Client: My target is a cupin domain-containing protein from Comamonadaceae: METLPTFDEFRTQALARGADEVLERVWAPGTVLELHTHPFDADALVVQGEMWLGEDGRERRLLAGDTFQLPAGKPHTERYGAEGATYWVARRNV

The starting design is a 68-residue minibinder: SFNPKYAPFIRFVYEALKKANPDLSMDALIKEFRERLAKMGGLTEKRKREMTNAFFDYVEEEKAKEAQ

This is the structural model for those sequences.
Amino acid sequence: METLPTFDEFRTQALARGADEVLERVWAPGTVLELHTHPFDADALVVQGEMWLGEDGRERRLLAGDTFQLPAGKPHTERYGAEGATYWVARRNV
Amino acid sequence: SFNPKYAPFIRFVYEALKKANPDLSMDALIKEFRERLAKMGGLTEKRKREMTNAFFDYVEEEKAKEAQ
């Protein structure tokens, strides 16, 4: 069993590194987000469930313990597994 | 969840944009929202950014519901 930080530990570390906002995002089973961008840099840790992150024409499968980074303006897709997923995300405004 | 500080305004703008053009993409909705903020005056860049990020979260959640 992997040891993940608590949300408070994640948040404290992220704020210390300059994050502007730290959130938990919970996504329902089978959720699909079509190609889009966001206006902030995002650095995330998946803590539960399963998701696929699509960027540059490829998808990566992400599970608890996996991380992903998306700079502001980077086109991406997201789809969520049969049990959904939860990630914690640190955002930095550009 | 999104920042509740702006929730009534965000819902109002989202519903207005959706009524006018129900097929707008997430990126188009964000663009329209930013344009509305730019016309309002009296907002700091920090405040506009906070509101835009909250709107993004609301839109993302609404689009996720539509896909289910």

How does it sit?

Consultant: The structures and the effects on binding are all computed, judged from a model of the interface rather than measured. The binder's third helix supplies most contacts. Its Phe56 rests against the target's His36 to Phe40 loop, with Arg49 and Asn53 reaching target Asn93. Its Asp57, Glu60 and Glu61 pair with target Arg25, while Ala64 and the terminal Gln68 meet target Trp27 and Thr31. From the second helix, Met26 and Asp27 lean on target His36.

Client: What does F56M+D57K do?

Consultant: Binder Phe56 touches target His36, His38, Pro39 and Phe40, and Asp57 forms salt bridges with target Arg25 and Arg91. The design badly underperforms in silico, with no reliable placement. Losing the ring and pointing lysine at arginines could both hurt.

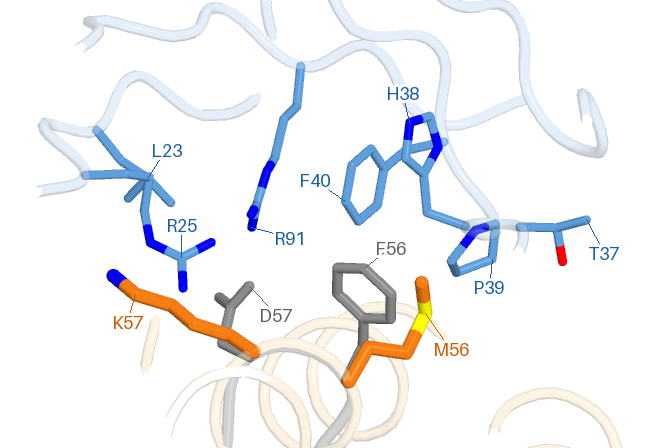
F56M+D57K is overlaid on the earlier pose near target Arg25, Phe40 and Arg91, with old side chains gray, new ones orange and target residues blue. These views use one predicted model apiece and draw its polar contacts as dashes; only those that persist from model to model count as bonds in the text.

Client: And E60D+Q68K?

Consultant: Binder Glu60 pairs with target Arg25 and lies against Trp27 and Leu33; Gln68 hydrogen-bonds to target Thr31. The modelled interaction gets much weaker, and the pose is uncertain. Aspartate may be too short, but the lysine could also be responsible.

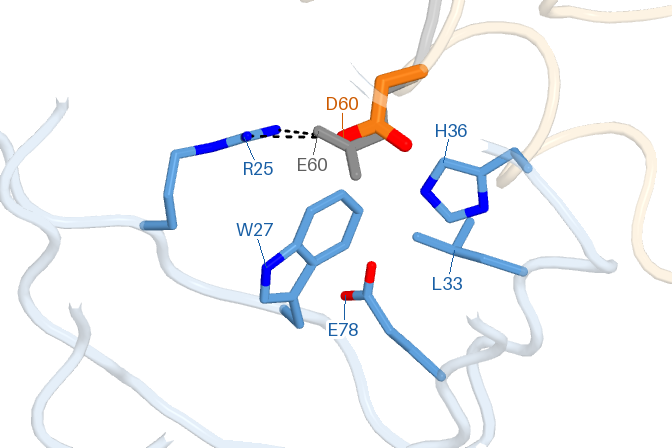
E60D is shown with target Arg25, Trp27 and Leu33.

Client: What about D27E+K31Q, in the second helix?

Consultant: Binder Asp27 touches target His36 and hydrogen-bonds to Thr37's backbone and side chain; Lys31 has no regular partner. This performs about the same in silico, so the start remains the current lead. Glu27 keeps both bonds, probably explaining the tolerance. Gln31 stays free, and binder Glu60 gains a hydrogen bond to target His36.

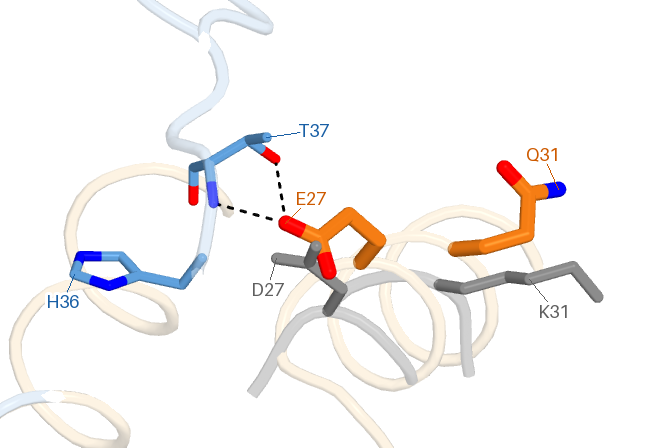
D27E+K31Q is shown with target His36 and Thr37.

Client: How does D27H+D57Q fare?

Consultant: It replaces the binder acids holding target Thr37 and the Arg25 and Arg91 pair. It underperforms by a wide margin in silico. No dependable pose emerges, so blaming the lost carboxylates is an inference.

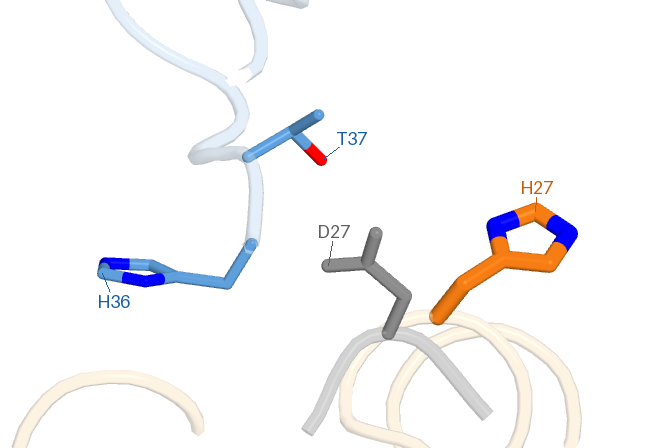
D27H is overlaid on the earlier pose beside target His36 and Thr37.

Client: What happens with S25T+A67S?

Consultant: Binder Ser25, in a loop, makes no lasting contact, and Ala67, late in the third helix, grazes target Val32. The modelled interaction gets much stronger, and this becomes the current lead. Ser67 sits against Val32 and hydrogen-bonds to its backbone, plausibly securing the helix end. Thr25 remains off the target, though it may contribute indirectly.

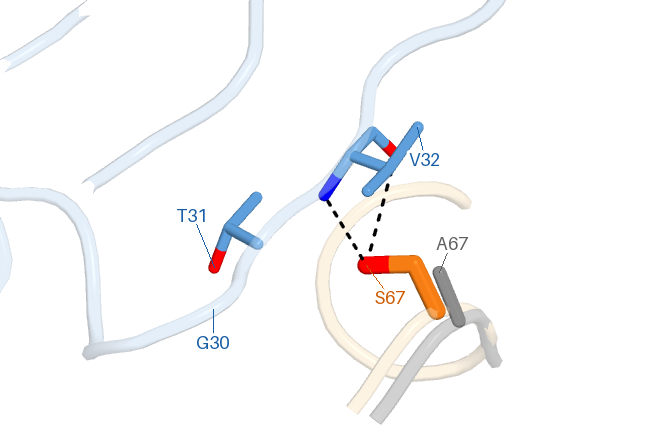
A67S is shown with target Gly30, Thr31 and Val32.

Client: On that background, N53D+E60M?

Consultant: Binder Asn53 touches target Phe40 and hydrogen-bonds to Asn93, while Glu60 meets target Arg25, Trp27 and Leu33. The design falls far behind in silico. Asp53 keeps only Phe40, and Met60 only Trp27. Binder Phe56 loses target Pro39, although Gln68 gains a bond to target Pro29's backbone. The missing polar links may be the cost.

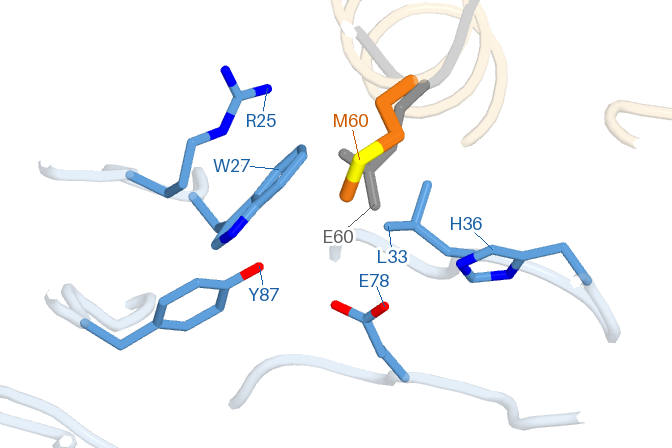
E60M is shown among target Arg25, Trp27 and Leu33.

Client: And R34K+E60M?

Consultant: Binder Arg34, in the second helix, only brushes target Pro39, and Glu60 has the partners just described. The modelled interaction is essentially unchanged, and neither edit is kept. Lys34 has no stable contact; Met60 covers Trp27 and Leu33 without a salt bridge. That bridge therefore looks dispensable, which casts suspicion on N53D in the previous design.

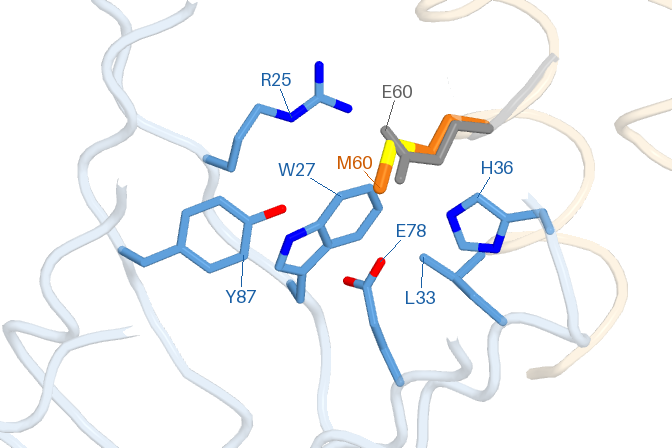
E60M is shown with target Trp27, Leu33 and Glu78.

Client: What of N53V+E60N?

Consultant: These again replace the binder's links to target Phe40 and Asn93, and to Arg25, Trp27 and Leu33. The design underperforms heavily in silico and finds no clear placement. Valine's side chain cannot hydrogen-bond, and asparagine is shorter than glutamate or methionine; either might matter.

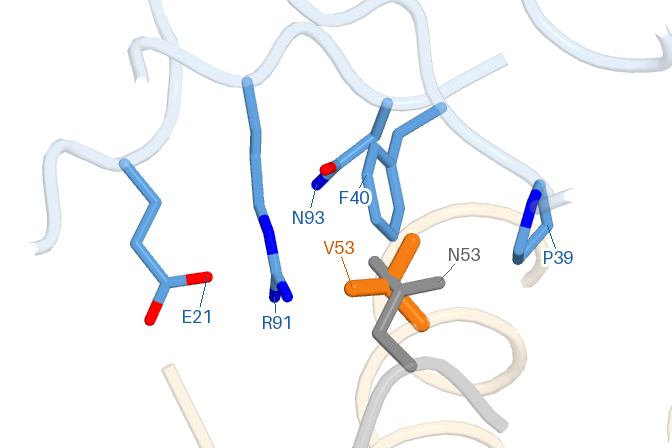
N53V is shown near target Phe40 and Asn93.

Client: How about F56M+E60K?

Consultant: Binder Phe56 nestles against the target's His36 to Phe40 loop, and Glu60 pairs with target Arg25. The modelled interaction becomes far weaker, without a trustworthy pose. Both designs containing Met56 also put lysine near Arg25, so ring loss and charge repulsion cannot be separated.

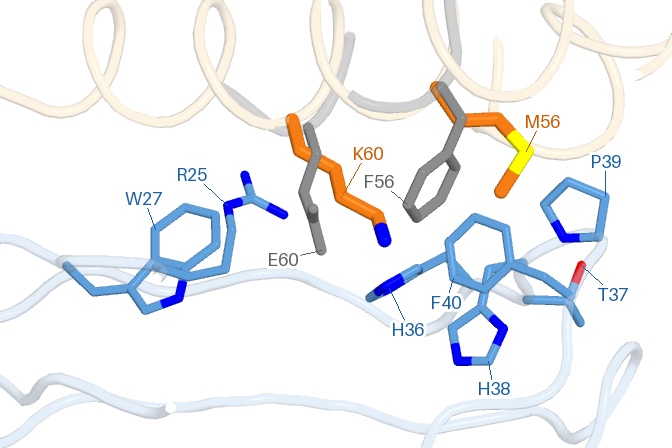
F56M+E60K is overlaid on the earlier pose near target Arg25, His38 and Phe40.

Client: What does A64M+S67L give?

Consultant: Binder Ala64 touches target Trp27, and Ser67 bonds to target Val32's backbone. This underperforms in silico. Met64 spreads over target Trp27, Ala28 and Thr31, Leu67 meets Thr31, and binder Met26 and Lys63 engage target Glu34. However, the hydrogen bonds to Val32 and Thr31 disappear, as does some packing on target Thr37 and Pro39. The added bulk may shift the binder.

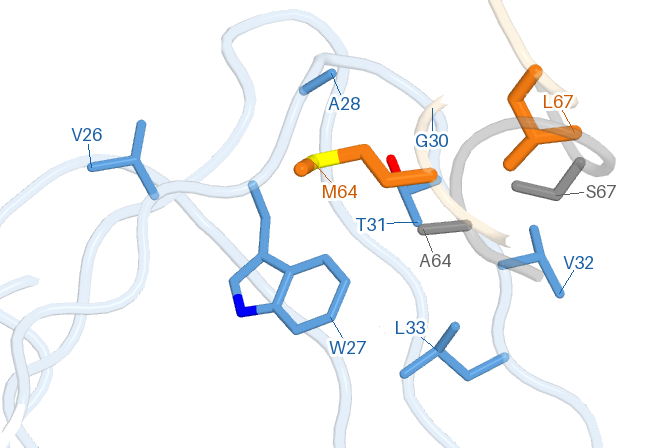
A64M+S67L is shown with target Trp27, Thr31 and Val32.

Client: And T52V+K63F, in the third helix?

Consultant: Binder Thr52 has no consistent contact, and Lys63 skims target Val32 and Leu33. The design outperforms the current lead in silico, so both edits carry forward. Val52 now rests on target Pro39, and binder Met26 reaches Leu33, while Phe63 still only skims. Extra nonpolar packing is a likely reason, though neither edit is isolated.

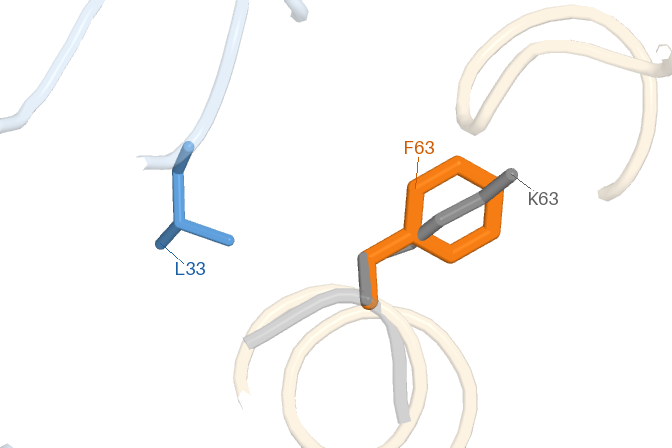
K63F is shown beside target Leu33.

Client: What follows from D27S+F63R?

Consultant: Binder Asp27 holds target His36 and Thr37, and Phe63 lightly touches target Val32 and Leu33. The modelled interaction weakens sharply. Arg63 makes a salt bridge with target Glu34, but Ser27 loses the Thr37 bonds and binder Met26 leaves Leu33. Serine seems too short, and the new bridge apparently cannot compensate.

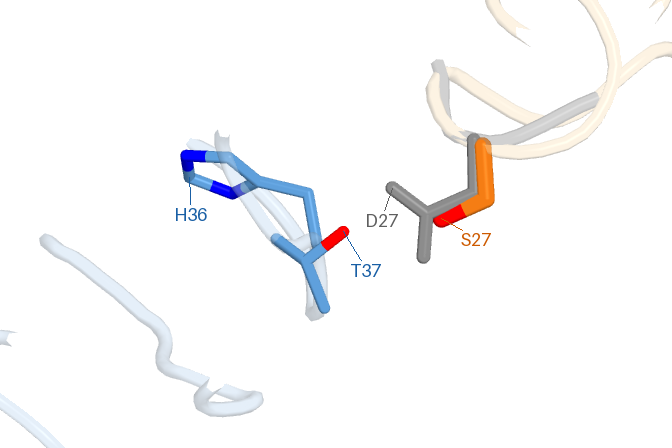
D27S is shown with target His36 and Thr37.

Client: How does F63A+S67N compare?

Consultant: Binder Phe63 grazes target Val32 and Leu33, and Ser67 bonds to Val32. In silico, it underperforms. Ala63 grazes the same pair and Asn67 still bonds to Val32's backbone, but binder Met26 loses Leu33 and Gln68 loses target Thr31. Those indirect losses may explain it.

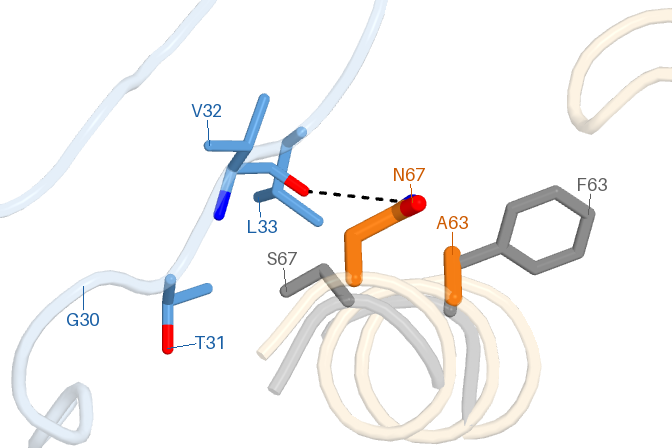
F63A+S67N is shown with target Thr31, Val32 and Leu33.

Client: What about Y6D+I30V?

Consultant: Neither binder Tyr6, in the first helix, nor Ile30, in the second, has a persistent target contact. The modelled interaction gets stronger, making this the current lead. The new residues also stay off the target, so their contacts don't explain the gain.

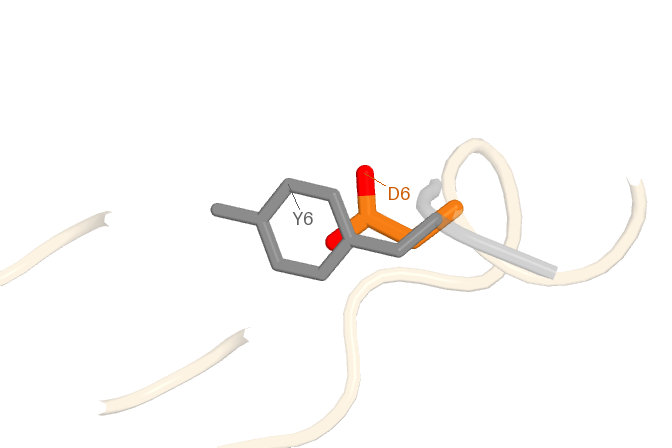
Y6D is shown, with no target residue close enough to draw.

Client: And D27T+Q68I?

Consultant: Binder Asp27 hydrogen-bonds to target Thr37, and Gln68 to target Thr31. The design underperforms in silico. Thr27 retains only the bond to Thr37's backbone, and Ile68 lies against target Gly30 and Thr31 without bonding. Both target threonines may prefer a well-placed polar partner.

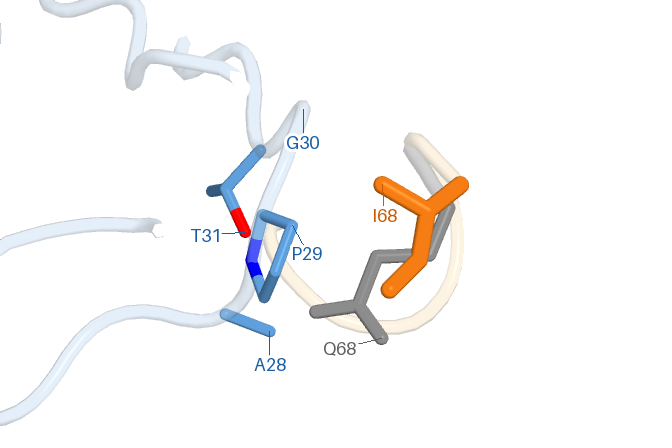
Q68I is shown near target Gly30 and Thr31.

Client: What happens with D27E+E61K?

Consultant: Binder Asp27 engages target His36 and Thr37, and Glu61 pairs with target Arg25. The modelled interaction is much weaker. Glu27 preserves the Thr37 bonds. Lys61 reaches target Trp27 and Val26's backbone but brings positive charge beside Arg25, and binder Met26 loses a contact with target Glu34. Since an earlier design tolerates D27E, the charge reversal is the likelier cause.

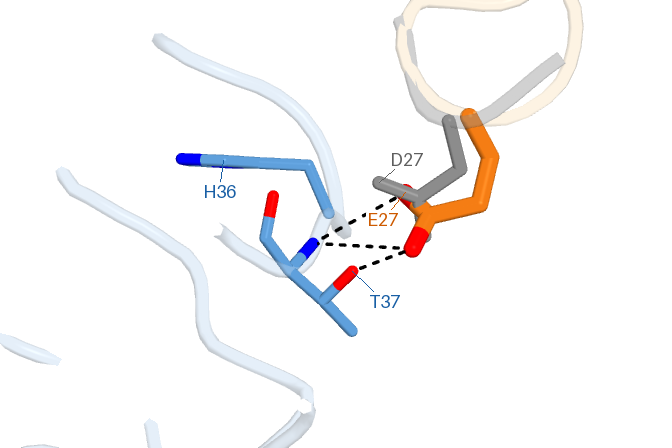
D27E is shown beside target His36 and Thr37.

Client: How about M26F+D27Y?

Consultant: Binder Met26 lies across target Leu33, Glu34 and His36, next to Asp27's bonds with target Thr37. This greatly underperforms in silico. Phe26 keeps only His36, and Tyr27 scarcely reaches Thr37. The rings probably fit this stretch poorly.

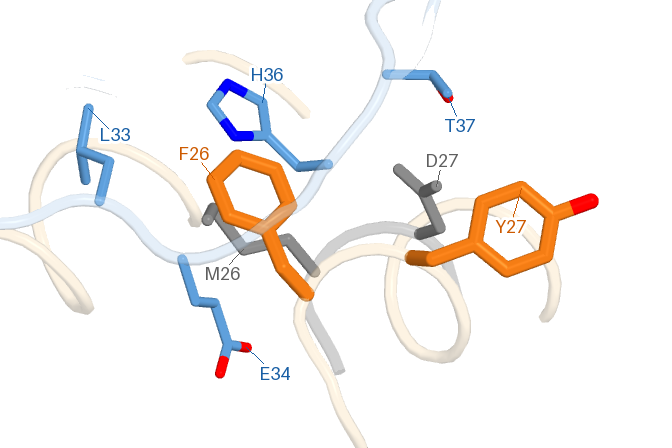
M26F+D27Y is shown with target Leu33, Glu34, His36 and Thr37.

Client: And R34N+F63M?

Consultant: Binder Arg34 brushes target Pro39, and in the current lead Phe63 rests on target Glu34. The modelled interaction gets weaker. Asn34 has no regular partner, Met63 merely skims target Val32 and Leu33, and binder Met26 loses Leu33 and Glu34. Every design replacing Phe63 loses the Met26 contact with Leu33, suggesting that the ring helps position Met26.

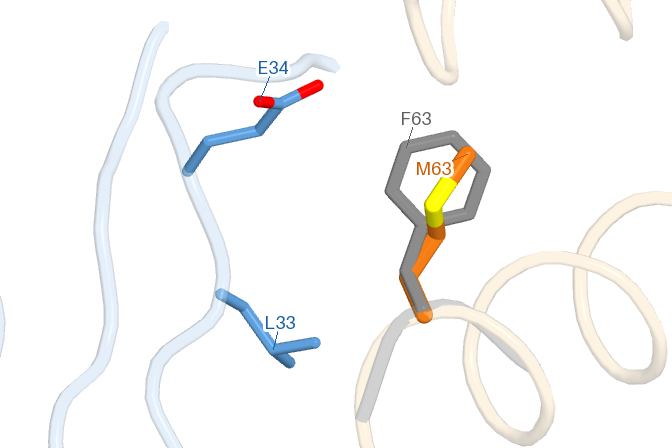
F63M is shown with target Leu33 and Glu34.

Client: Which design comes out best overall?

Consultant: Y6D+S25T+I30V+T52V+K63F+A67S, which far outperforms the start in silico and has a confidently predicted interface: SFNPKDAPFIRFVYEALKKANPDLTMDALVKEFRERLAKMGGLTEKRKREMVNAFFDYVEEEFAKESQ

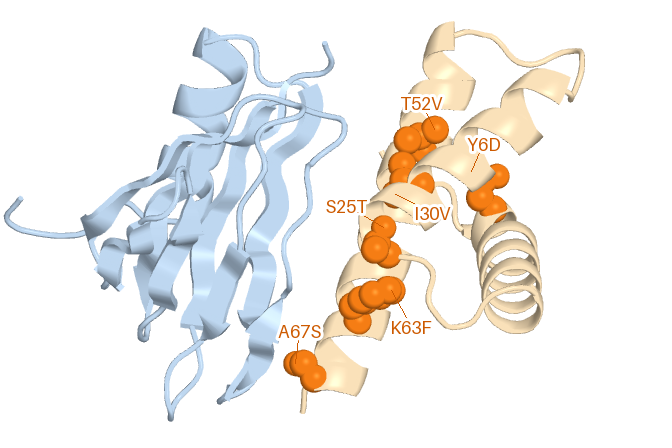
The final complex shows the target in pale blue and the binder in pale orange, with side chains that differ from the start as orange spheres.

Client: So what does this target want from a binder?

Consultant: The edits come in pairs, so single-position preferences are inferences. The predictions favor a nonpolar center, with binder Phe56 and Val52 against the target loop around Pro39, and Asn53 alongside bonding to target Asn93. They favor acids at binder positions 57 and 61, facing the target's arginines, while position 60 accepts glutamate or methionine, long enough to cover target Trp27 and Leu33.

Toward the edges, they favor aspartate or glutamate at binder position 27 for target Thr37, and flexible Met26 with aromatic Phe63 near target Leu33 and Glu34. At the binder's end, they favor small Ala64 on target Trp27, with Ser67 and Gln68 hydrogen-bonding to target Val32 and Thr31. They argue against lysine near target Arg25, paired rings at binder positions 26 and 27, and trading the binder's terminal hydrogen bonds for hydrophobic bulk.